The site on this DUF2231 domain-containing protein from Rhodococcus poses a problem of nonpolar recognition. Its helices present mostly small and aliphatic side chains, with some aromatics and only scattered polar groups, so a binder has few charges or hydrogen bonds with which to fix its position. All structures and binding effects here were inferred by computation, not measured.

Target sequence: MSIRDVLGRAESVTALDPVSDALRTRVLRGLDDRPAAGLLRGSWLGHPVHPAMVAVPLGAWTSSLVLDIVFRDHLAARRMIGFGLIAVPPALATGWADWSLRDAPQRRAGLIHAAGNTVAVVLMLASYRRRKAAPGFRASALSVLGLGAAGAAGALGGHIAFSADASATVPQAAVRDDVDVG

Starting minibinder, 71 residues: SKHKKEEKEMLEEKLSIFSSLHQFLKDVQAFALKKYDPKSKEVQYFALFTTLTMLVLEIEMFFTQKAIDAQ

In silico complex, binder last:
Amino acid sequence: MSIRDVLGRAESVTALDPVSDALRTRVLRGLDDRPAAGLLRGSWLGHPVHPAMVAVPLGAWTSSLVLDIVFRDHLAARRMIGFGLIAVPPALATGWADWSLRDAPQRRAGLIHAAGNTVAVVLMLASYRRRKAAPGFRASALSVLGLGAAGAAGALGGHIAFSADASATVPQAAVRDDVDVG
Amino acid sequence: SKHKKEEKEMLEEKLSIFSSLHQFLKDVQAFALKKYDPKSKEVQYFALFTTLTMLVLEIEMFFTQKAIDAQ
Repeated sequence: MSIRDVLGRAESVTALDPVSDALRTRVLRGLDDRPAAGLLRGSWLGHPVHPAMVAVPLGAWTSSLVLDIVFRDHLAARRMIGFGLIAVPPALATGWADWSLRDAPQRRAGLIHAAGNTVAVVLMLASYRRRKAAPGFRASALSVLGLGAAGAAGALGGHIAFSADASATVPQAAVRDDVDVG
Repeated sequence: SKHKKEEKEMLEEKLSIFSSLHQFLKDVQAFALKKYDPKSKEVQYFALFTTLTMLVLEIEMFFTQKAIDAQ
């Protein structure tokens, strides 16, 4: 099963539409007439910023794995997980702002991507909290599973971002059909 | 086609953003190594983080360039 097959299945889950529509309304209402909407959507850069912002938590969570396994510094690994968690809210804000502009199939896939990222954040938060009182294999396993979930969700998210950019740049008002007579 | 041209330009702009963040992390890492003791555990772990984040960006830039080349 390819990532394109997963995306196509995600885009066809129309059962998500009631939740999707309700969330879109809330995101749009929260952004309506606010100067932050342009910032979160990357209009000051002329393109979306969300994909670049996810490198920070991924780098932090990858570093925590190295600190656990290679350096065996489990306190530093815990702190690095926490830093990655602090970097999640800005990535979420830009992601929801971008998501609210997508068509219904892309919003369906975006919710599945968001669910995967939510799983990753929950696992990382669980690992972070467990490391305070009970460091060990179970706490490390939670962060490994969290990094795996983040990677899988990131792969899906990359495909969504490319599809939306292409779709958003082809207005239906394109007035000419090219007819090759060859 | 016009679609492929616009997609290529978007990919090139994403590459530029990734490259700018990569350069920023490189500069911050260099500053930290100059200002603080490079043998200290805290500086070494910050350098690890910045190096691995730059590696994530390098991987992203490599695949973005491959997508551009396929256009």

In the starting model, the binder's second helix laid Y45, L48, F49, L52, T53, V56 and L57 along the target, while its first helix touched through M10, L11, E13, I17 and F18. Each candidate was made from the current lead, initially this design, and all substitutions were in the binder.

Relative to the start, F49->L was predicted to disfavor complex formation. The phenylalanine had rested against target G59, A60, M80 and F83, and with leucine there was no reliable pose. Glycine and alanine leave a shallow spot on a helix, which a broad ring probably covered better.

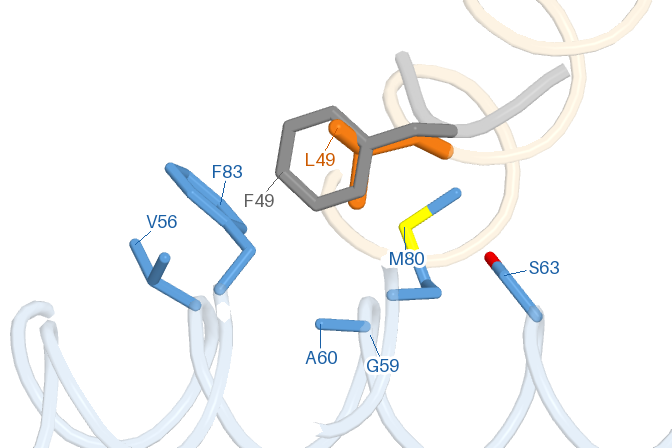
F49->L beside target G59, A60, M80 and F83, with the old side chain gray, the new one orange and target residues blue. Only one of the repeated predictions is pictured each time, with dashes for its possible hydrogen bonds; the discussion ignores those that don't recur across predictions.

Once F49->S was introduced, the binder was expected to bind much more loosely. The complex became uncertain, plausibly because a small, polar serine could not span the gap from target G59 to M80 and F83.

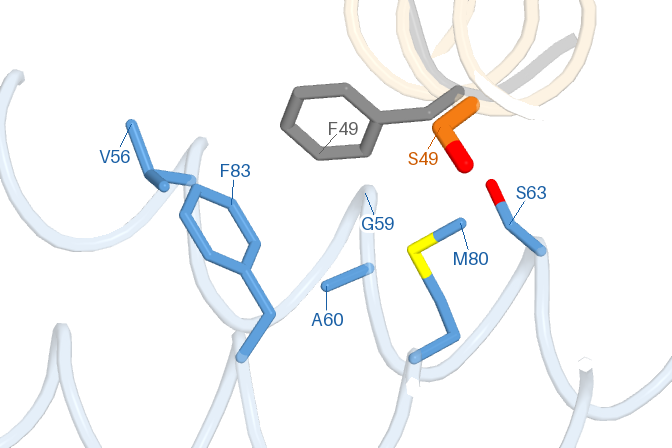
F49->S overlaid on the earlier pose, near target G59, M80 and F83.

With H3->W/F49->L/T53->Y, computed binding came out far weaker than for the current lead. Binder H3 had no persistent contact, while T53 lay against target A55. Tyrosine may have crowded that spot on top of the loss of the F49 ring, but no dependable structure emerged to show it.

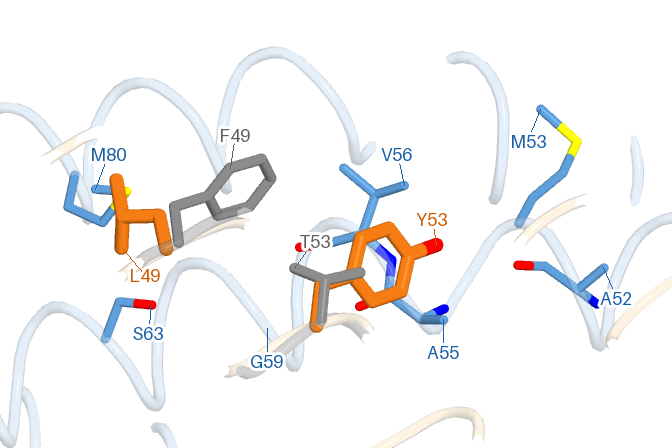
F49->L/T53->Y overlaid on the earlier pose, near target A55, G59 and M80.

H3->M/M10->Y/L48->T seemed, in the model, to strongly disfavor complex formation. Binder M10 had touched target D165, and binder L48 had covered target V66 and L67. The candidate could not be placed with confidence. Threonine is short and polar for that patch, though its share of the loss was not isolated.

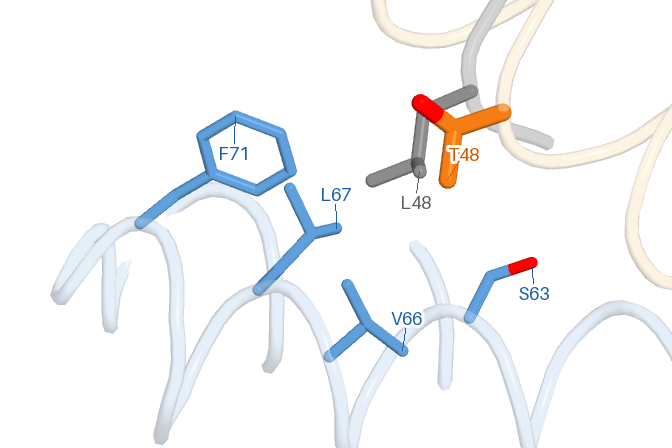
L48->T beside target S63, V66, L67 and F71.

With K14->E in place, the binder was predicted to bind about as before. This first-helix lysine had only grazed target A161, whereas glutamate leaned on target F162. The new contact and reversed charge brought no evident gain, and the current lead stood.

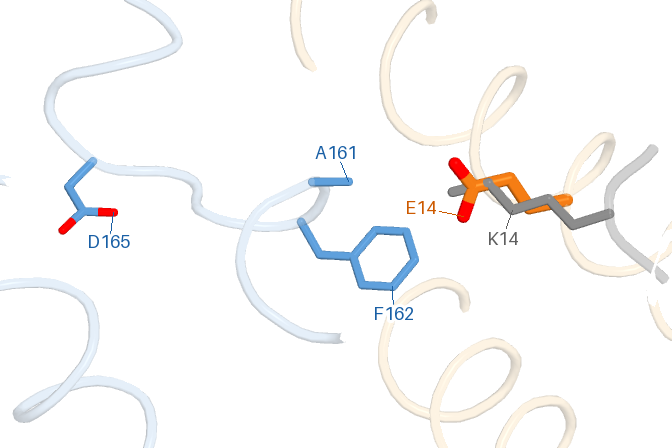
K14->E beside target A161, F162 and D165.

With E42->S, modelled binding came out far weaker. Binder E42, on the second helix, had made no lasting contact with the target, yet replacing it left the pose undefined. The contacts do not explain this result.

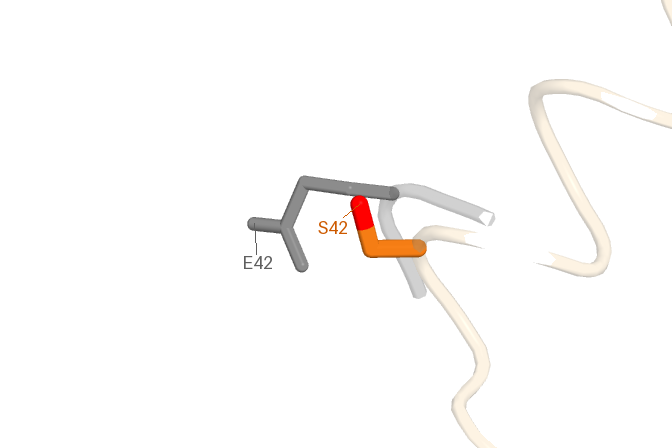
E42->S overlaid on the earlier pose, with no target residue close enough to draw.

Relative to the current lead, L11->Y/K14->Q/T53->N was predicted to disfavor the complex heavily. Binder L11 had met target F162, binder K14 had brushed target A161, and binder T53 had sat on target A55. No clear pose remained. Extra bulk at 11 or a polar amide at 53 could have been responsible.

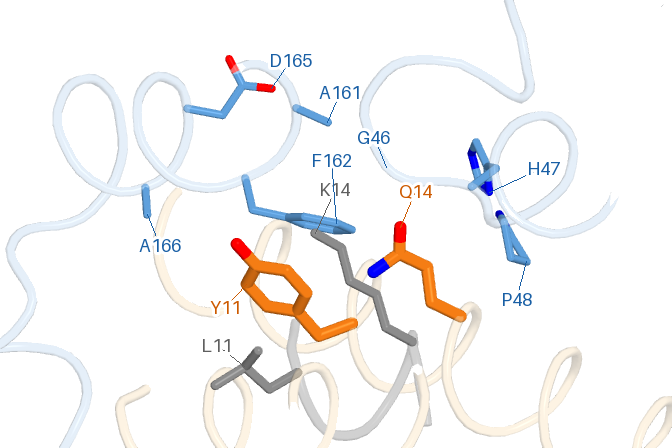
L11->Y/K14->Q near target H47, A161, F162 and D165.

Once F49->I was made, the binder was expected to hold the target far more loosely. No convincing arrangement replaced the ring's contacts with target G59, A60, M80 and F83. Isoleucine is amply hydrophobic, so its shorter, beta-branched shape was the likelier problem.

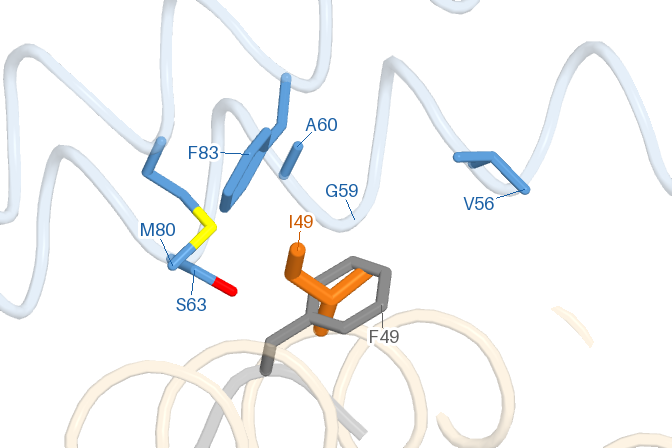
F49->I beside target G59, A60, M80 and F83.

With K41->Y/Y45->I/T53->M, predicted binding fell far below that of the current lead. Binder K41 had formed a salt bridge with target D73, and binder Y45 had hydrogen-bonded to the same aspartate while lying against target L67, F71 and A76. The new side chains could not reproduce those polar interactions, and methionine added bulk beside target A55. Any of these changes might account for the unsettled pose.

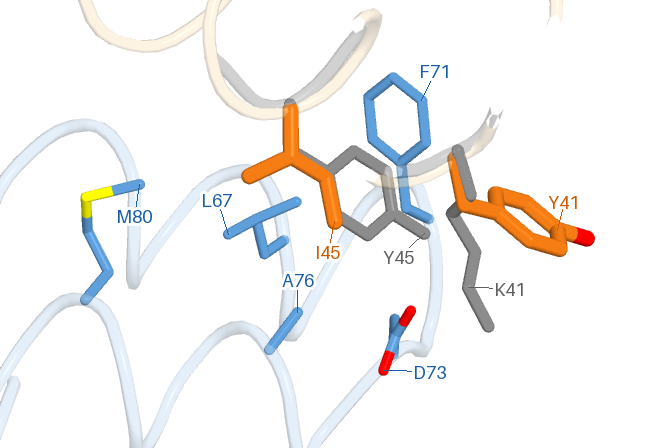
K41->Y/Y45->I overlaid on the earlier pose, near target L67, F71, D73 and A76.

F18->L appeared in the calculation to strongly disfavor association. The first-helix phenylalanine had lain on target P51 and A52, and leucine gave no trustworthy pose. Its forked end may have fitted that surface poorly.

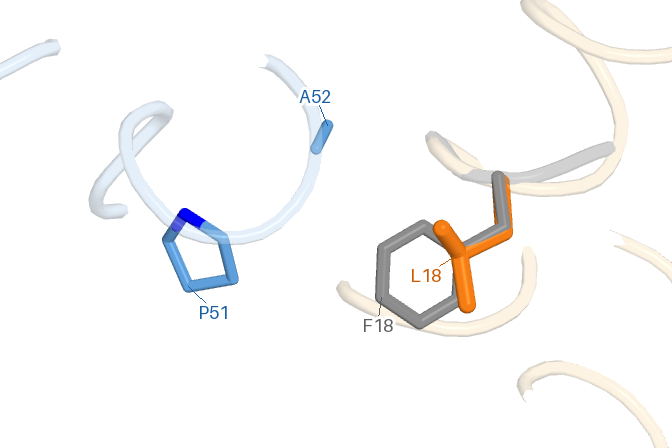
F18->L overlaid on the earlier pose, near target P51 and A52.

Carrying E6->H/I17->T/L48->A, the binder was predicted to bind much more loosely. Binder E6 had no regular partner, but I17 had touched target H47, and binder L48 had reached target V66 and L67. Trimming both hydrophobic side chains presumably sacrificed buried surface, although the resulting complex was too uncertain to inspect.

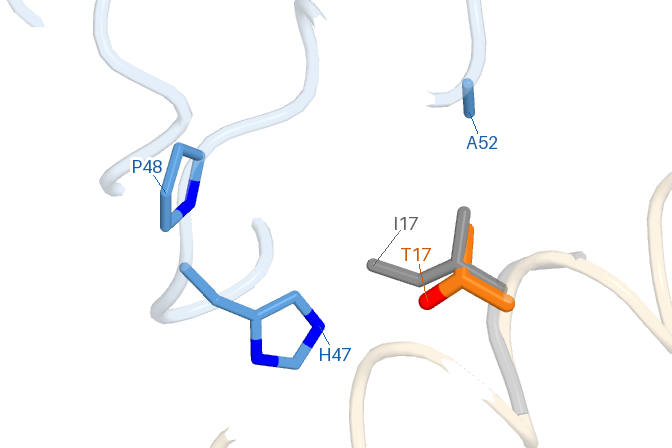
I17->T overlaid on the earlier pose, near target H47, P48 and A52.

With F49->N, computed binding came out far weaker than for the current lead, still the starting design. The binder found no well-defined position. An amide in place of the ring would probably shed water beside target M80 and F83 without gaining hydrogen bonds in return.

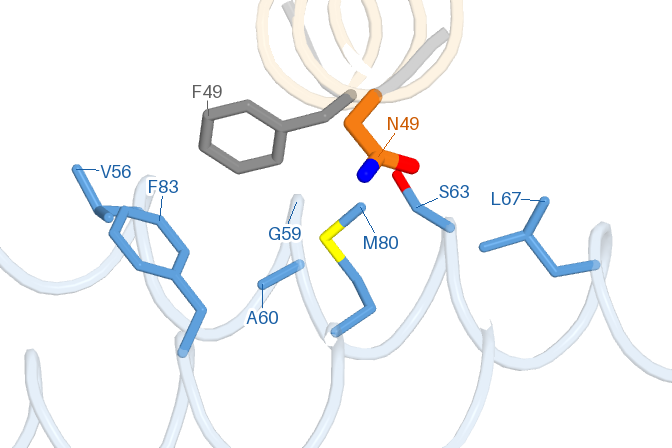
F49->N overlaid on the earlier pose, near target G59, A60, M80 and F83.

K14->E/V56->I/Q71->L was predicted to favor complex formation, and this candidate became the current lead. Binder E14 again met target F162, and I56 reached target L58 where valine had touched target A55. The binder's terminal residue 71 made no consistent contact in either form. Since K14->E alone had been neutral, the larger side chain at 56 is an attractive explanation, but it was never tested separately.

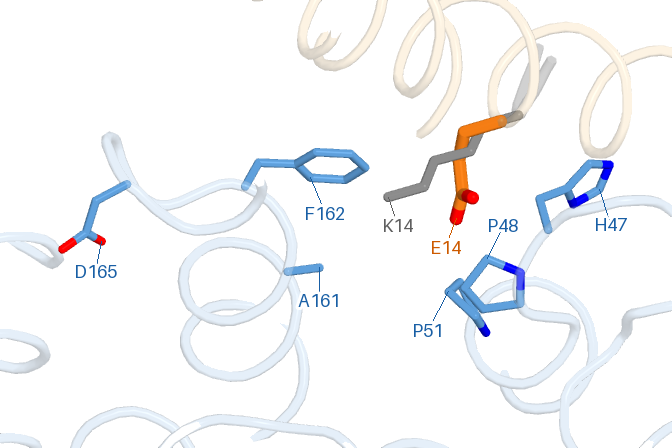
K14->E near target H47, P48, A161 and F162.

Once F49->Y was added to this new lead, the binder was expected to bind more loosely. Keeping the ring was not enough to keep a reliable pose. The added hydroxyl may have lacked room or a partner among target G59, A60, M80 and F83.

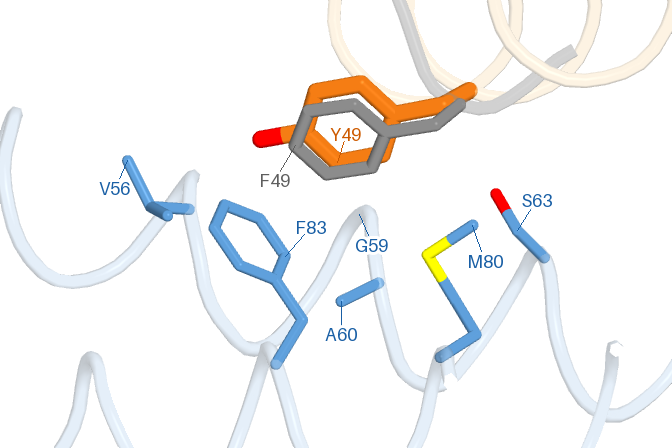
F49->Y beside target G59, A60, M80 and F83.

With F18->M, modelled binding came out far stronger, and the substitution was carried forward. In the current lead the phenylalanine had rested on target P51; methionine settled on target A52, and the pose shifted. Binder E14 gained target P48 and binder A67 gained target F162, while binder L11 left that phenylalanine and binder E13 and I17 left target H47. Binder E7 also approached the like-charged target D165. A flexible, unbranched chain may have allowed a seating that neither phenylalanine nor leucine did, though the gain cannot be assigned to any one contact.

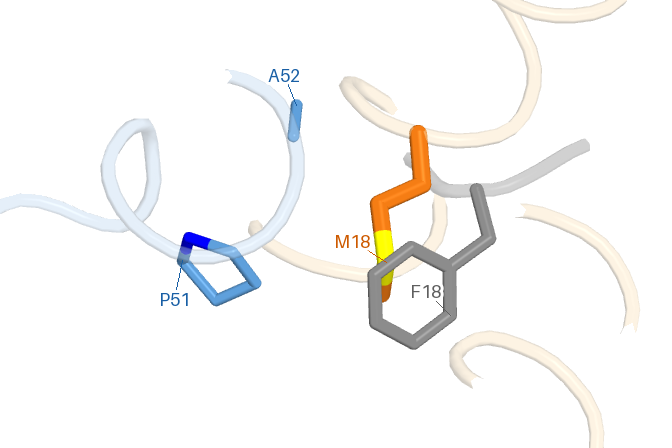
F18->M beside target P51 and A52.

Relative to that lead, E6->D/L48->H/A67->I was predicted to strongly disfavor complex formation. Binder position 6 still had no stable contact, and position 67 stayed on target F162. The clearest change was at binder 48, where leucine had covered target S63, V66 and L67 and histidine met target F71 instead. Uncovering that patch is a plausible cause, though not an isolated one.

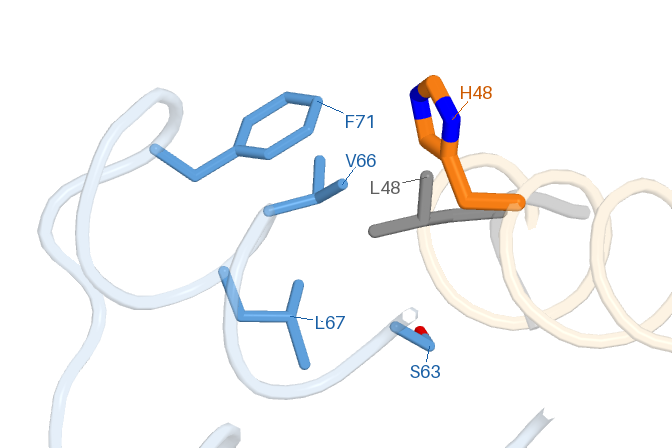
L48->H beside target S63, V66, L67 and F71.

Once L52->M was introduced, the binder was predicted to bind more tightly, making this the current lead. Methionine kept the leucine's contacts with target T62 and S63 and extended to G59, suggesting that a longer chain suited this shallow surface. On the binder's first helix, M10 and E14 also came against target H47, the glutamate forming a hydrogen bond.

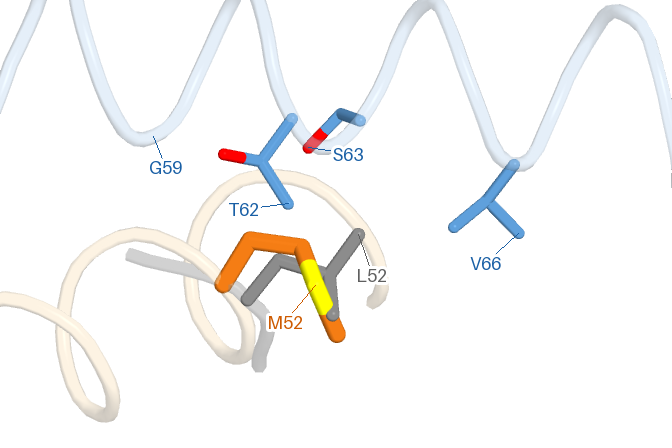
L52->M beside target G59, T62, S63 and V66.

With T53->S, computed binding came out weaker than for the current lead, so threonine stayed. Serine exchanged packing against target A55 for a hydrogen bond to its backbone, and binder E14 picked up target P51. Apparently these did not repay the loss of threonine's methyl group.

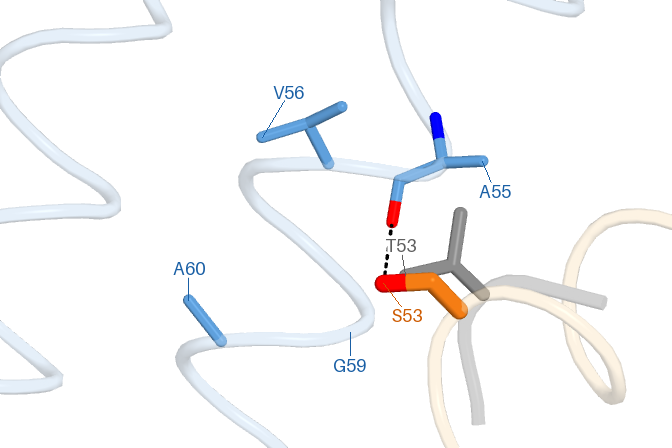
T53->S beside target A55, V56, G59 and A60.

The best design overall carried K14->E/F18->M/L52->M/V56->I/Q71->L. Its interface was modelled with confidence, and its predicted binding was far better than that of the start.

Final sequence: SKHKKEEKEMLEEELSIMSSLHQFLKDVQAFALKKYDPKSKEVQYFALFTTMTMLILEIEMFFTQKAIDAL

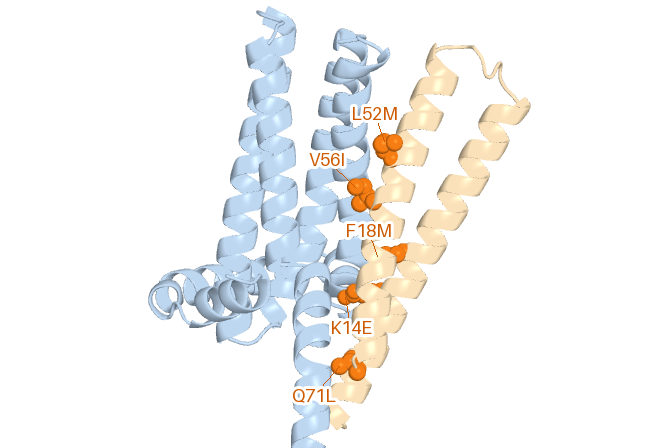
The final complex, with the target pale blue, the binder pale orange and side chains that differ from the start as orange spheres.

The predictions favor a binder whose second helix presents a closely fitted, largely nonpolar face. The clearest preference is for phenylalanine at 49, against target V56, G59, A60, M80 and F83; the aliphatic and polar replacements tried, and even tyrosine, fared worse. Beside it, they favor methionine at binder 52 over target G59, T62 and S63, and threonine at binder 53 on target A55. On the less direct evidence of combined substitutions, they also favor binder L48 on target V66 and L67, binder I56 reaching target L58, and binder Y45 hydrogen-bonding to target D73.

On the first helix, the models prefer methionine to phenylalanine or leucine at 18, against target A52, and in the final pose binder E14 supplies a hydrogen bond to target H47. They argue against shrinking the hydrophobic contact residues or making them polar, against trading packing at 53 for a hydrogen bond, and against assuming that a residue without target contacts, such as binder E42, is free to change.